# Side-chain replacements in an antibody Fv directed at a ribonuclease P protein

Target, the ribonuclease P protein component of a Poribacteria bacterium: MKYEKIRRGWQFEKVYKEGSKYSDDLFVLYALPNNTKEVRIGLTVTKKIGKSVQRNRIKRLIREAIRLTDGILPGNDIVVVARKSSAKLKCYQVKNSLNQLLRRAKLIET

Starting Fv, heavy-chain and light-chain variable domains: VH: QVQLVQSGAEVKKPGSSVKVSCKASGYDFTSYIINWVRQAPGQGLEWMGRVIPERGYTDYAEKFKKRVTITADKSTSTAYMELSSLRSEDTAVYYCARNMLARFALKYWGQGTLVTVSS VL: EIVLTQSPDFQSVTPKEKVTITCSANSAVYYMYWYQQKPDQSPKLWVHGTSKLASGVPSRFSGSGSGTDFTLTINSLEAEDAATYYCHHAHSNGWTFGGGTKVEIK

Here is the predicted structure of the unmutated complex.
Amino acid sequence: MKYEKIRRGWQFEKVYKEGSKYSDDLFVLYALPNNTKEVRIGLTVTKKIGKSVQRNRIKRLIREAIRLTDGILPGNDIVVVARKSSAKLKCYQVKNSLNQLLRRAKLIET
Amino acid sequence: QVQLVQSGAEVKKPGSSVKVSCKASGYDFTSYIINWVRQAPGQGLEWMGRVIPERGYTDYAEKFKKRVTITADKSTSTAYMELSSLRSEDTAVYYCARNMLARFALKYWGQGTLVTVSS
Amino acid sequence: EIVLTQSPDFQSVTPKEKVTITCSANSAVYYMYWYQQKPDQSPKLWVHGTSKLASGVPSRFSGSGSGTDFTLTINSLEAEDAATYYCHHAHSNGWTFGGGTKVEIK
Repeated sequence: MKYEKIRRGWQFEKVYKEGSKYSDDLFVLYALPNNTKEVRIGLTVTKKIGKSVQRNRIKRLIREAIRLTDGILPGNDIVVVARKSSAKLKCYQVKNSLNQLLRRAKLIET
Repeated sequence: QVQLVQSGAEVKKPGSSVKVSCKASGYDFTSYIINWVRQAPGQGLEWMGRVIPERGYTDYAEKFKKRVTITADKSTSTAYMELSSLRSEDTAVYYCARNMLARFALKYWGQGTLVTVSS
Repeated sequence: EIVLTQSPDFQSVTPKEKVTITCSANSAVYYMYWYQQKPDQSPKLWVHGTSKLASGVPSRFSGSGSGTDFTLTINSLEAEDAATYYCHHAHSNGWTFGGGTKVEIK
């Protein structure tokens, strides 16, 4: 699906501060209702996870998994934080994890 | 089933403080937001503030910001609202309420706690 | 700060007639919530996400609206619907209730 990006540091900080938190071994997902019809997505992959190439690959995998996810509930800001280096993971593994977190958050149907 | 059970009614003197408890059960206490809402006799609903128990984040209505403290104890699944410097206009029923997922709507409500402030 | 103005404050309505309650915000909001409260009871979530009925709410109720103007409608009033209804905007930059609309049976 199409979505807007979370771009500014203060937007990330608001979601971390006020959002609901869901986690598994691979990711932490924060979700915060917004006053719009938009779905906005932010990604956080810290240097602790790996080198630039590994971090960029993880970001691409997350973006692709979200693009392939239909029916994300409108009006939410969502931040995905990578917890483990996942350069070896396939897109379907990333998608499965993120979808489970999205379902726990009631952001997609079960 | 989700339950929010509040402490009993209190009678307080002006200038004192009250601390109302809200014991949560039937769900993961750290996954939701607890809000506090009051209702003076014959009046409407007034939002006071909230706490996110997972991290202790609080947000207060400007009207109450200097007098209210909202906390959460994860070990007992209990939220608290303390209102200081009580005045007669603070006489009200105080409710705790829990949101639903993905929205801030207040789906579950405690039974209410009457706080009466009189000399 | 978001301010919600409900209208009317009070309605006395013949059974089976239509009830319309309005809620106007001082600036645009995307999601409105509605609560029903009966005397000596806690409020109950009635409508969320502007138009989605909470569990157990009869289909004679509907919510609608966008921008600054929102409506709760009862298309055929039943005796059990006599209550006070509150609109509510719950967002990180605006946490407020409307003043309430009391509905009673004529």

The site on the target takes in the helical residues Lys14 and Tyr16 to Glu18, the adjoining strand around Lys21, the strand and loop from Leu32 to Lys37, the turn from Leu73 to Asn76, and the helix end and loop from Arg104 to Leu107. Residues are numbered sequentially along each chain, not by an antibody convention. All structures and binding changes described here are computational predictions, not observations.

Mutant 1. Heavy-chain Arg55Asn is predicted to lower affinity sharply. In the starting design this CDR-H2 arginine lies against target Lys17 and hydrogen bonds to the backbone of Tyr16, Lys17 and Gly19. Such exposed carbonyls at the end of a helix suit a long, positively charged donor, and asparagine is probably too short to serve them. The mutant has no reliable modelled pose, and the starting design remains the running best.

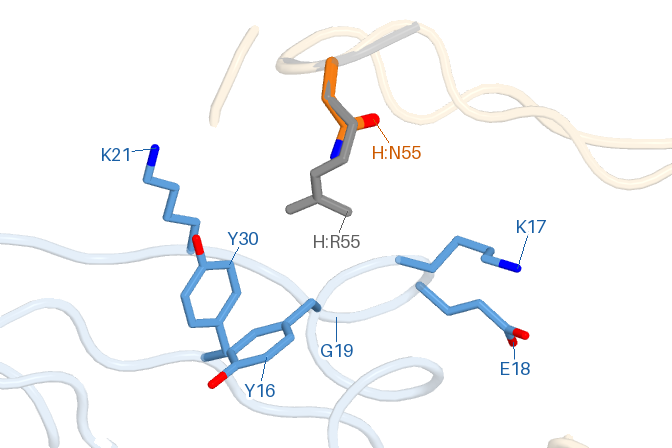
Heavy-chain Arg55Asn laid onto the earlier pose near target Tyr16, Lys17 and Gly19, with the old side chain gray, the new one orange and target residues blue. Dashes in these pictures mark polar contacts in a single prediction; the text follows the consensus of the predictions, so the two can differ.

Mutant 2. If light-chain His91Ser were made, binding would probably improve. Serine at this CDR-L3 position touches target Asn34 and Asn35, as histidine does, while the neighbouring light-chain Ser92 loses its hydrogen bond to target Lys14. These contacts do not explain the gain. The mutant becomes the running best.

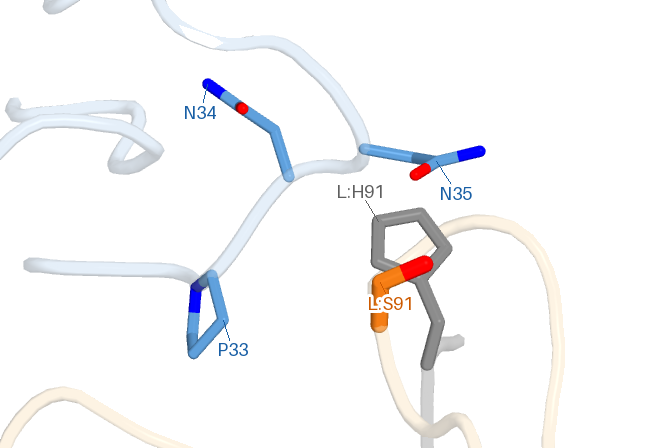
Light-chain His91Ser beside target Pro33, Asn34 and Asn35.

Mutant 3. The triple replacement heavy-chain Leu101Lys/light-chain Val29Thr/light-chain Ser91Tyr is classed by prediction as affinity-enhancing. In CDR-H3, lysine keeps the leucine's contacts with target Ala105 and Lys106, and also reaches Arg104, donating a hydrogen bond to its backbone. In CDR-L1, threonine is about the size of valine but has a hydroxyl, and a glancing contact with target Asn35 becomes a hydrogen bond. The tyrosine in CDR-L3 covers target Pro33 as well as Asn34 and Asn35.

Elsewhere, light-chain Tyr31 gains a hydrogen bond to the backbone of target Thr36, and light-chain Ser92 recovers its bond to Lys14. Better pairing of polar groups is a plausible cause, but no single replacement can take the credit. All three pass into the running best.

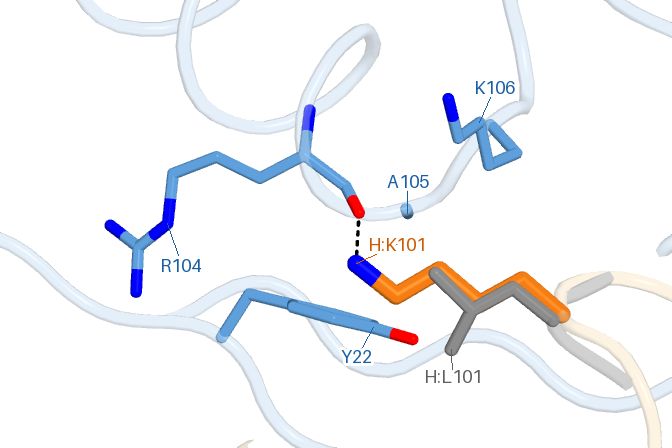
Heavy-chain Leu101Lys with target Tyr22, Arg104, Ala105 and Lys106.

Mutant 4. Swapping in light-chain Tyr31Arg is expected to leave the Fv a much weaker binder. The CDR-L1 tyrosine rests on target Thr36 and Gly75 and hydrogen bonds to the Thr36 backbone. Arginine gives up the aromatic ring and brings a positive charge near target Lys37, either of which could be costly. No dependable pose emerges, and the tyrosine stays.

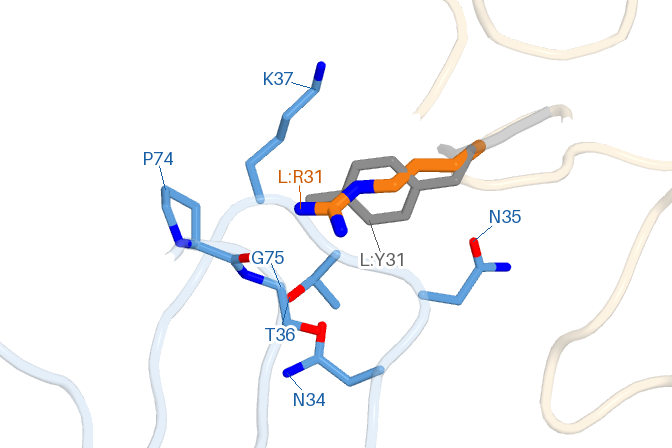
Light-chain Tyr31Arg laid onto the earlier pose near target Thr36, Lys37, Pro74 and Gly75.

Mutant 5. For heavy-chain Arg55Asn/heavy-chain Leu106Phe/light-chain Thr29Leu, the computed verdict is strongly detrimental. The replacements remove the arginine that bonds to the backbone of target Lys17 and Gly19, and the threonine hydroxyl that bonds to Asn35. Heavy-chain Leu106, in CDR-H3, has no persistent target contact to lose. The mutant cannot be placed with confidence and is set aside. Since Arg55Asn is very damaging alone, the result says little about the other two.

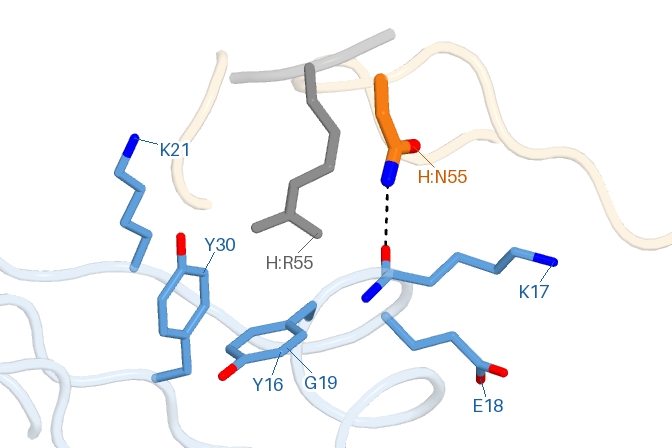
Heavy-chain Arg55Asn with target Tyr16, Lys17, Glu18 and Gly19.

Mutant 6. Heavy-chain Ala102Gly is compared with the running best, and its predicted binding is far worse. This CDR-H3 alanine only brushes target Pro33, Leu73, Asn76 and Ala105 to Leu107. Glycine removes the methyl group from among these residues and frees the backbone, so a small void or a looser loop may be responsible. The model finds no convincing pose, and alanine is retained.

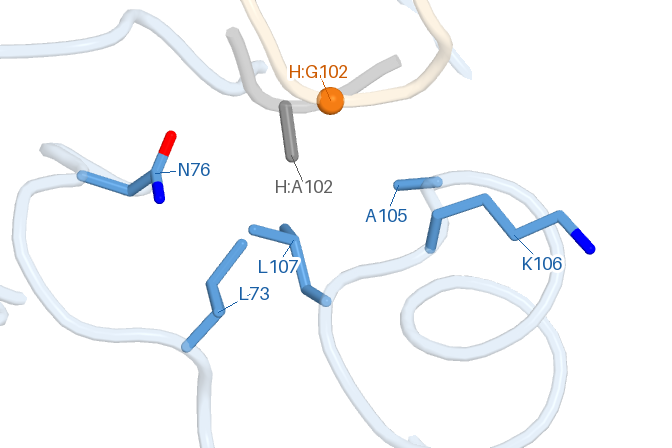
Heavy-chain Ala102Gly laid onto the earlier pose among target Leu73, Asn76 and Ala105 to Leu107.

Mutant 7. The predicted effect of heavy-chain Arg55His/heavy-chain Lys101Thr/light-chain Tyr31Arg is a steep fall in affinity. Each original side chain hydrogen bonds to the target backbone: the arginine at Lys17 and Gly19, the lysine at Arg104, and the tyrosine at Thr36. Histidine and threonine have less reach than the residues they replace, but Tyr31Arg alone could account for the loss. The pose is uncertain, and none of the three is kept.

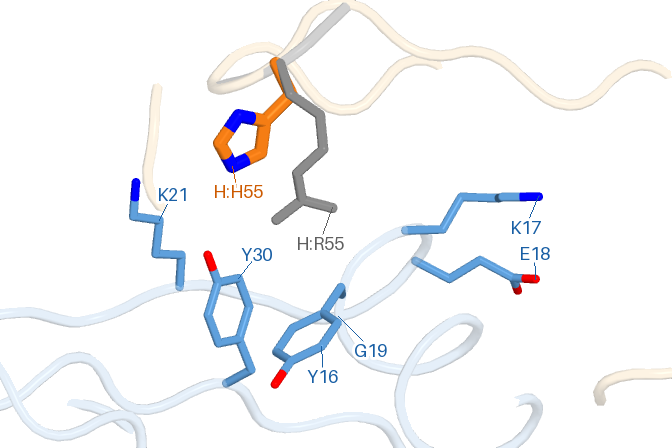
Heavy-chain Arg55His laid onto the earlier pose near target Tyr16, Lys17 and Gly19.

Mutant 8. With heavy-chain Arg103His, binding would probably be compromised. The CDR-H3 arginine lies against target Leu73 and hydrogen bonds to the backbone of Pro74. Histidine keeps the Leu73 contact but loses the bond, presumably for want of length. Light-chain Tyr31 switches its own backbone bond from target Thr36 to Pro74, which apparently does not compensate. The running best is unchanged.

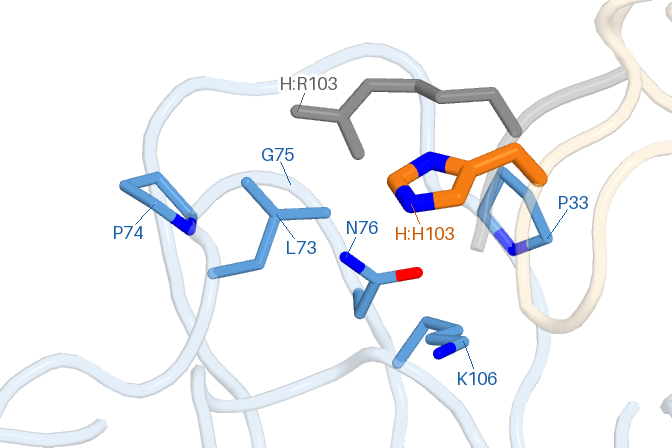
Heavy-chain Arg103His with target Leu73, Pro74, Gly75 and Asn76.

Mutant 9. Light-chain Trp95Phe is modelled as affinity-enhancing. Neither aromatic residue at this CDR-L3 position makes lasting contact with the target, and light-chain Tyr31 loses its hydrogen bond to the backbone of target Thr36. The contacts therefore offer no explanation, although a smaller ring might let the neighbouring loops settle differently. This mutant becomes the running best.

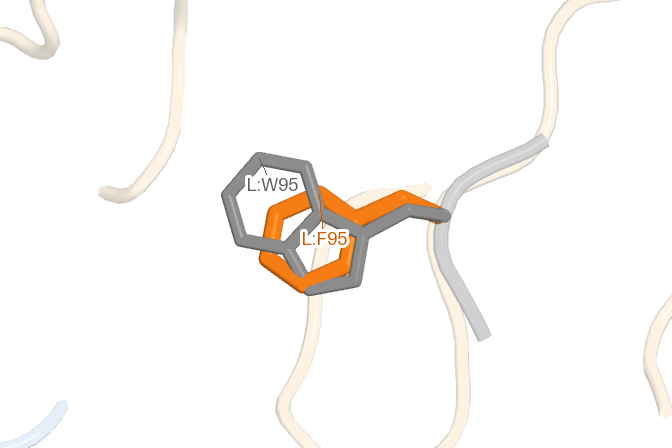
Light-chain Trp95Phe, with no target residue close enough to be drawn.

Mutant 10. Introducing heavy-chain Arg50Leu is predicted to make the Fv a far weaker binder. The CDR-H2 arginine forms a salt bridge with target Glu18, whose side chain is also flanked by heavy-chain Ile52 and Tyr57. Leucine cannot pair with a carboxylate and would probably leave that charge partly buried without its partner. No reliable pose is obtained, and arginine stays.

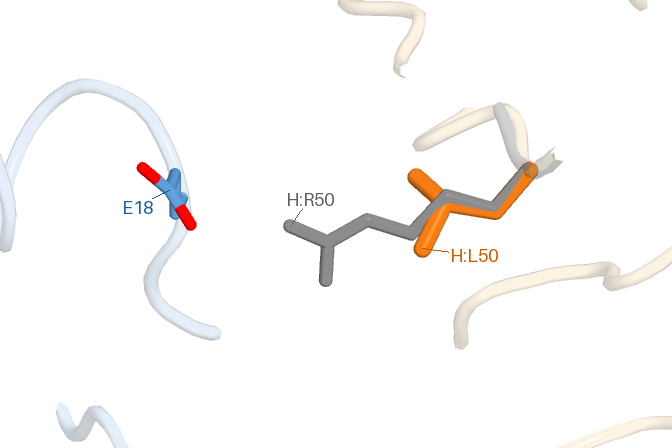
Heavy-chain Arg50Leu laid onto the earlier pose opposite target Glu18.

Mutant 11. Light-chain Tyr31Arg, now in the Phe95 background, receives a strongly detrimental computed verdict. Here the tyrosine only grazes target Asn35 to Lys37, Pro74 and Gly75, yet its replacement again leaves the pose unresolved. The Thr36 hydrogen bond is already absent, so ring shape or the added charge is the likelier cause. The replacement is discarded.

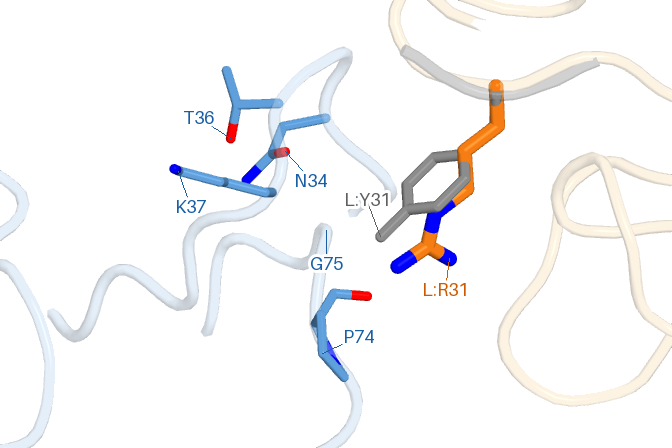
Light-chain Tyr31Arg laid onto the earlier pose near target Asn34, Thr36, Lys37, Pro74 and Gly75.

Mutant 12. Heavy-chain Ala102Gly is assessed against the present running best, and its modelled binding is much worse. Alanine makes the same light contacts as before, including target Leu73 and Leu107, and the glycine mutant again lacks a trustworthy pose. Slight contact evidently need not mean that a side chain is dispensable. Alanine remains.

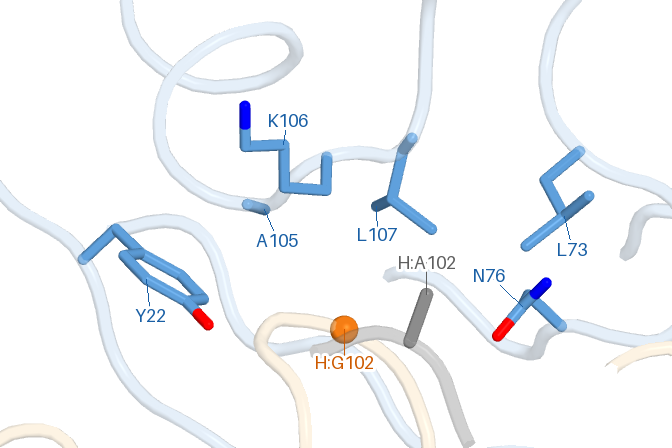
Heavy-chain Ala102Gly laid onto the earlier pose among target Tyr22, Leu73, Asn76 and Ala105 to Leu107.

Mutant 13. Heavy-chain Tyr57Thr lowers the predicted affinity. The CDR-H2 tyrosine spans target Lys17 and Glu18, whereas threonine touches only Lys17. A broad ring can cover the aliphatic parts of both side chains, and it may also shelter the salt bridge to Glu18. The running best keeps its tyrosine.

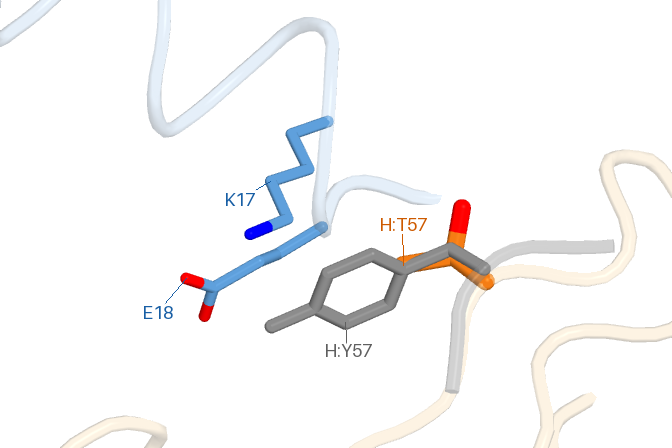
Heavy-chain Tyr57Thr against target Lys17 and Glu18.

Mutant 14. If light-chain Tyr30Arg were made, binding would probably be severely impaired. This CDR-L1 tyrosine lies along target Thr36 and Lys37 and makes a backbone hydrogen bond with Asn35. Arginine could in principle keep a backbone bond, so the loss more likely reflects removing the ring and setting a positive charge beside Lys37. The mutant has no well-defined pose and is not carried forward.

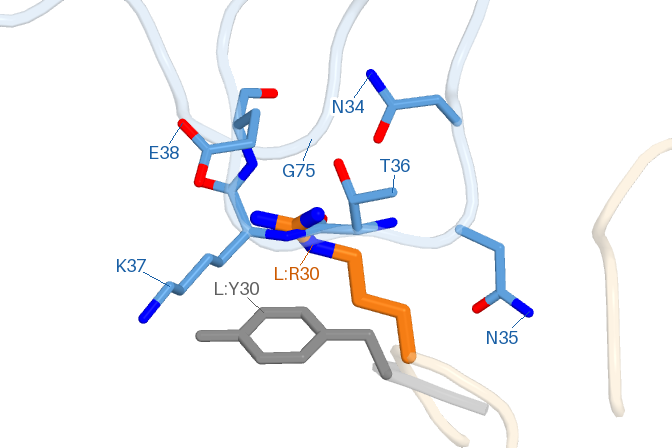
Light-chain Tyr30Arg laid onto the earlier pose along target Asn34 to Glu38.

Mutant 15. Heavy-chain Arg55Asn/light-chain Tyr31Arg/light-chain Thr50Val is predicted to be strongly affinity-lowering. It removes the arginine's bonds to the backbone of target Tyr16, Lys17 and Gly19, and the tyrosine's light contacts with two target loops. Each of those replacements is very harmful alone, so nothing can be concluded about Thr50Val, at a CDR-L2 position with no consistent target contact. No secure pose is found, and the running best stands.

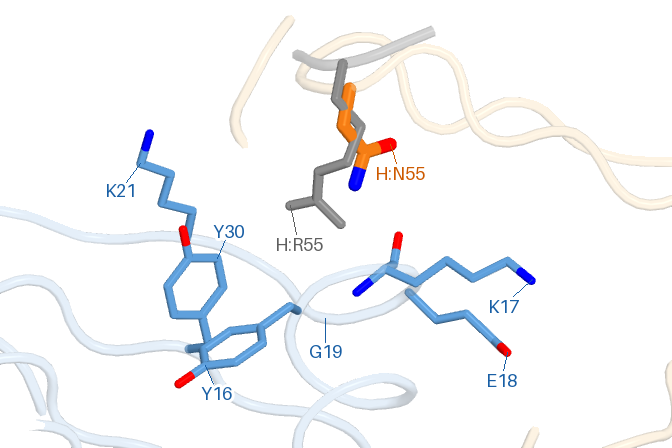
Heavy-chain Arg55Asn laid onto the earlier pose near target Tyr16 to Gly19 and Lys21.

Mutant 16. Swapping in heavy-chain Ala102Ile is expected to weaken binding greatly. Isoleucine presses against target Leu73, Lys106 and Leu107, which alanine only skims. However, the adjacent heavy-chain Lys101 loses its hydrogen bond to the backbone of target Arg104 and gains a contact with Tyr22, suggesting that the added bulk displaces the loop. With glycine also disfavoured, the position seems to need a side chain, but a small one. Alanine is kept.

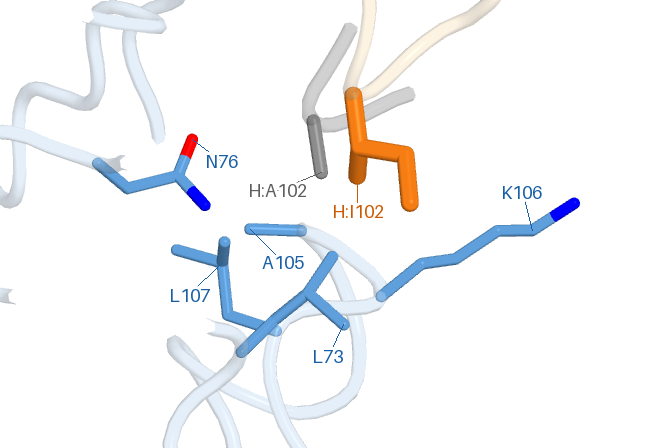
Heavy-chain Ala102Ile among target Leu73, Asn76 and Ala105 to Leu107.

The best design overall is mutant 9, which carries heavy-chain Leu101Lys and light-chain Val29Thr/His91Tyr/Trp95Phe. It is predicted to bind far better than the starting Fv, and its interface is modelled with confidence.

Final sequence: VH: QVQLVQSGAEVKKPGSSVKVSCKASGYDFTSYIINWVRQAPGQGLEWMGRVIPERGYTDYAEKFKKRVTITADKSTSTAYMELSSLRSEDTAVYYCARNMKARFALKYWGQGTLVTVSS VL: EIVLTQSPDFQSVTPKEKVTITCSANSATYYMYWYQQKPDQSPKLWVHGTSKLASGVPSRFSGSGSGTDFTLTINSLEAEDAATYYCHHAYSNGFTFGGGTKVEIK

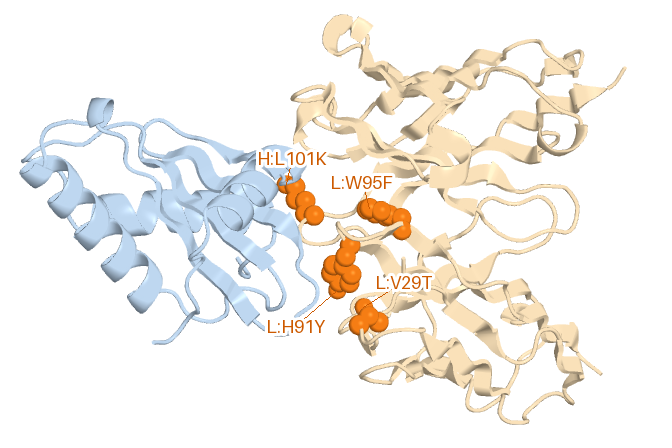
The final complex, with the target pale blue, the Fv pale orange and the side chains that differ from the start as orange spheres.

Against this target, the predictions favor long, basic side chains where they can reach an acid or exposed backbone carbonyls. Heavy-chain Arg50 pairs with target Glu18, Arg55 bonds to the backbone of Tyr16, Lys17 and Gly19, and Arg103 to that of Pro74. Heavy-chain Lys101 does likewise at target Arg104, although its benefit is seen only in combination. Aromatic rings are preferred at heavy-chain 57, over target Lys17 and Glu18, and at light-chain 30 and 31, beside the Asn35 to Lys37 loop. Heavy-chain 102 favors alanine, and light-chain 95, without direct contact, favors phenylalanine over tryptophan.

Light-chain Thr29 and Tyr91 meet the target around Asn35, and light-chain Ser92 now hydrogen bonds to Glu18. Heavy-chain Glu54 pairs with target Lys21, Ile52 lies on Glu18, and Phe104 covers Leu32 and Pro33, though none of these is tested by a single replacement. The predictions argue against shortening the three heavy-chain arginines or Tyr57, against shrinking or enlarging heavy-chain Ala102, and against placing arginine in CDR-L1 near target Lys37.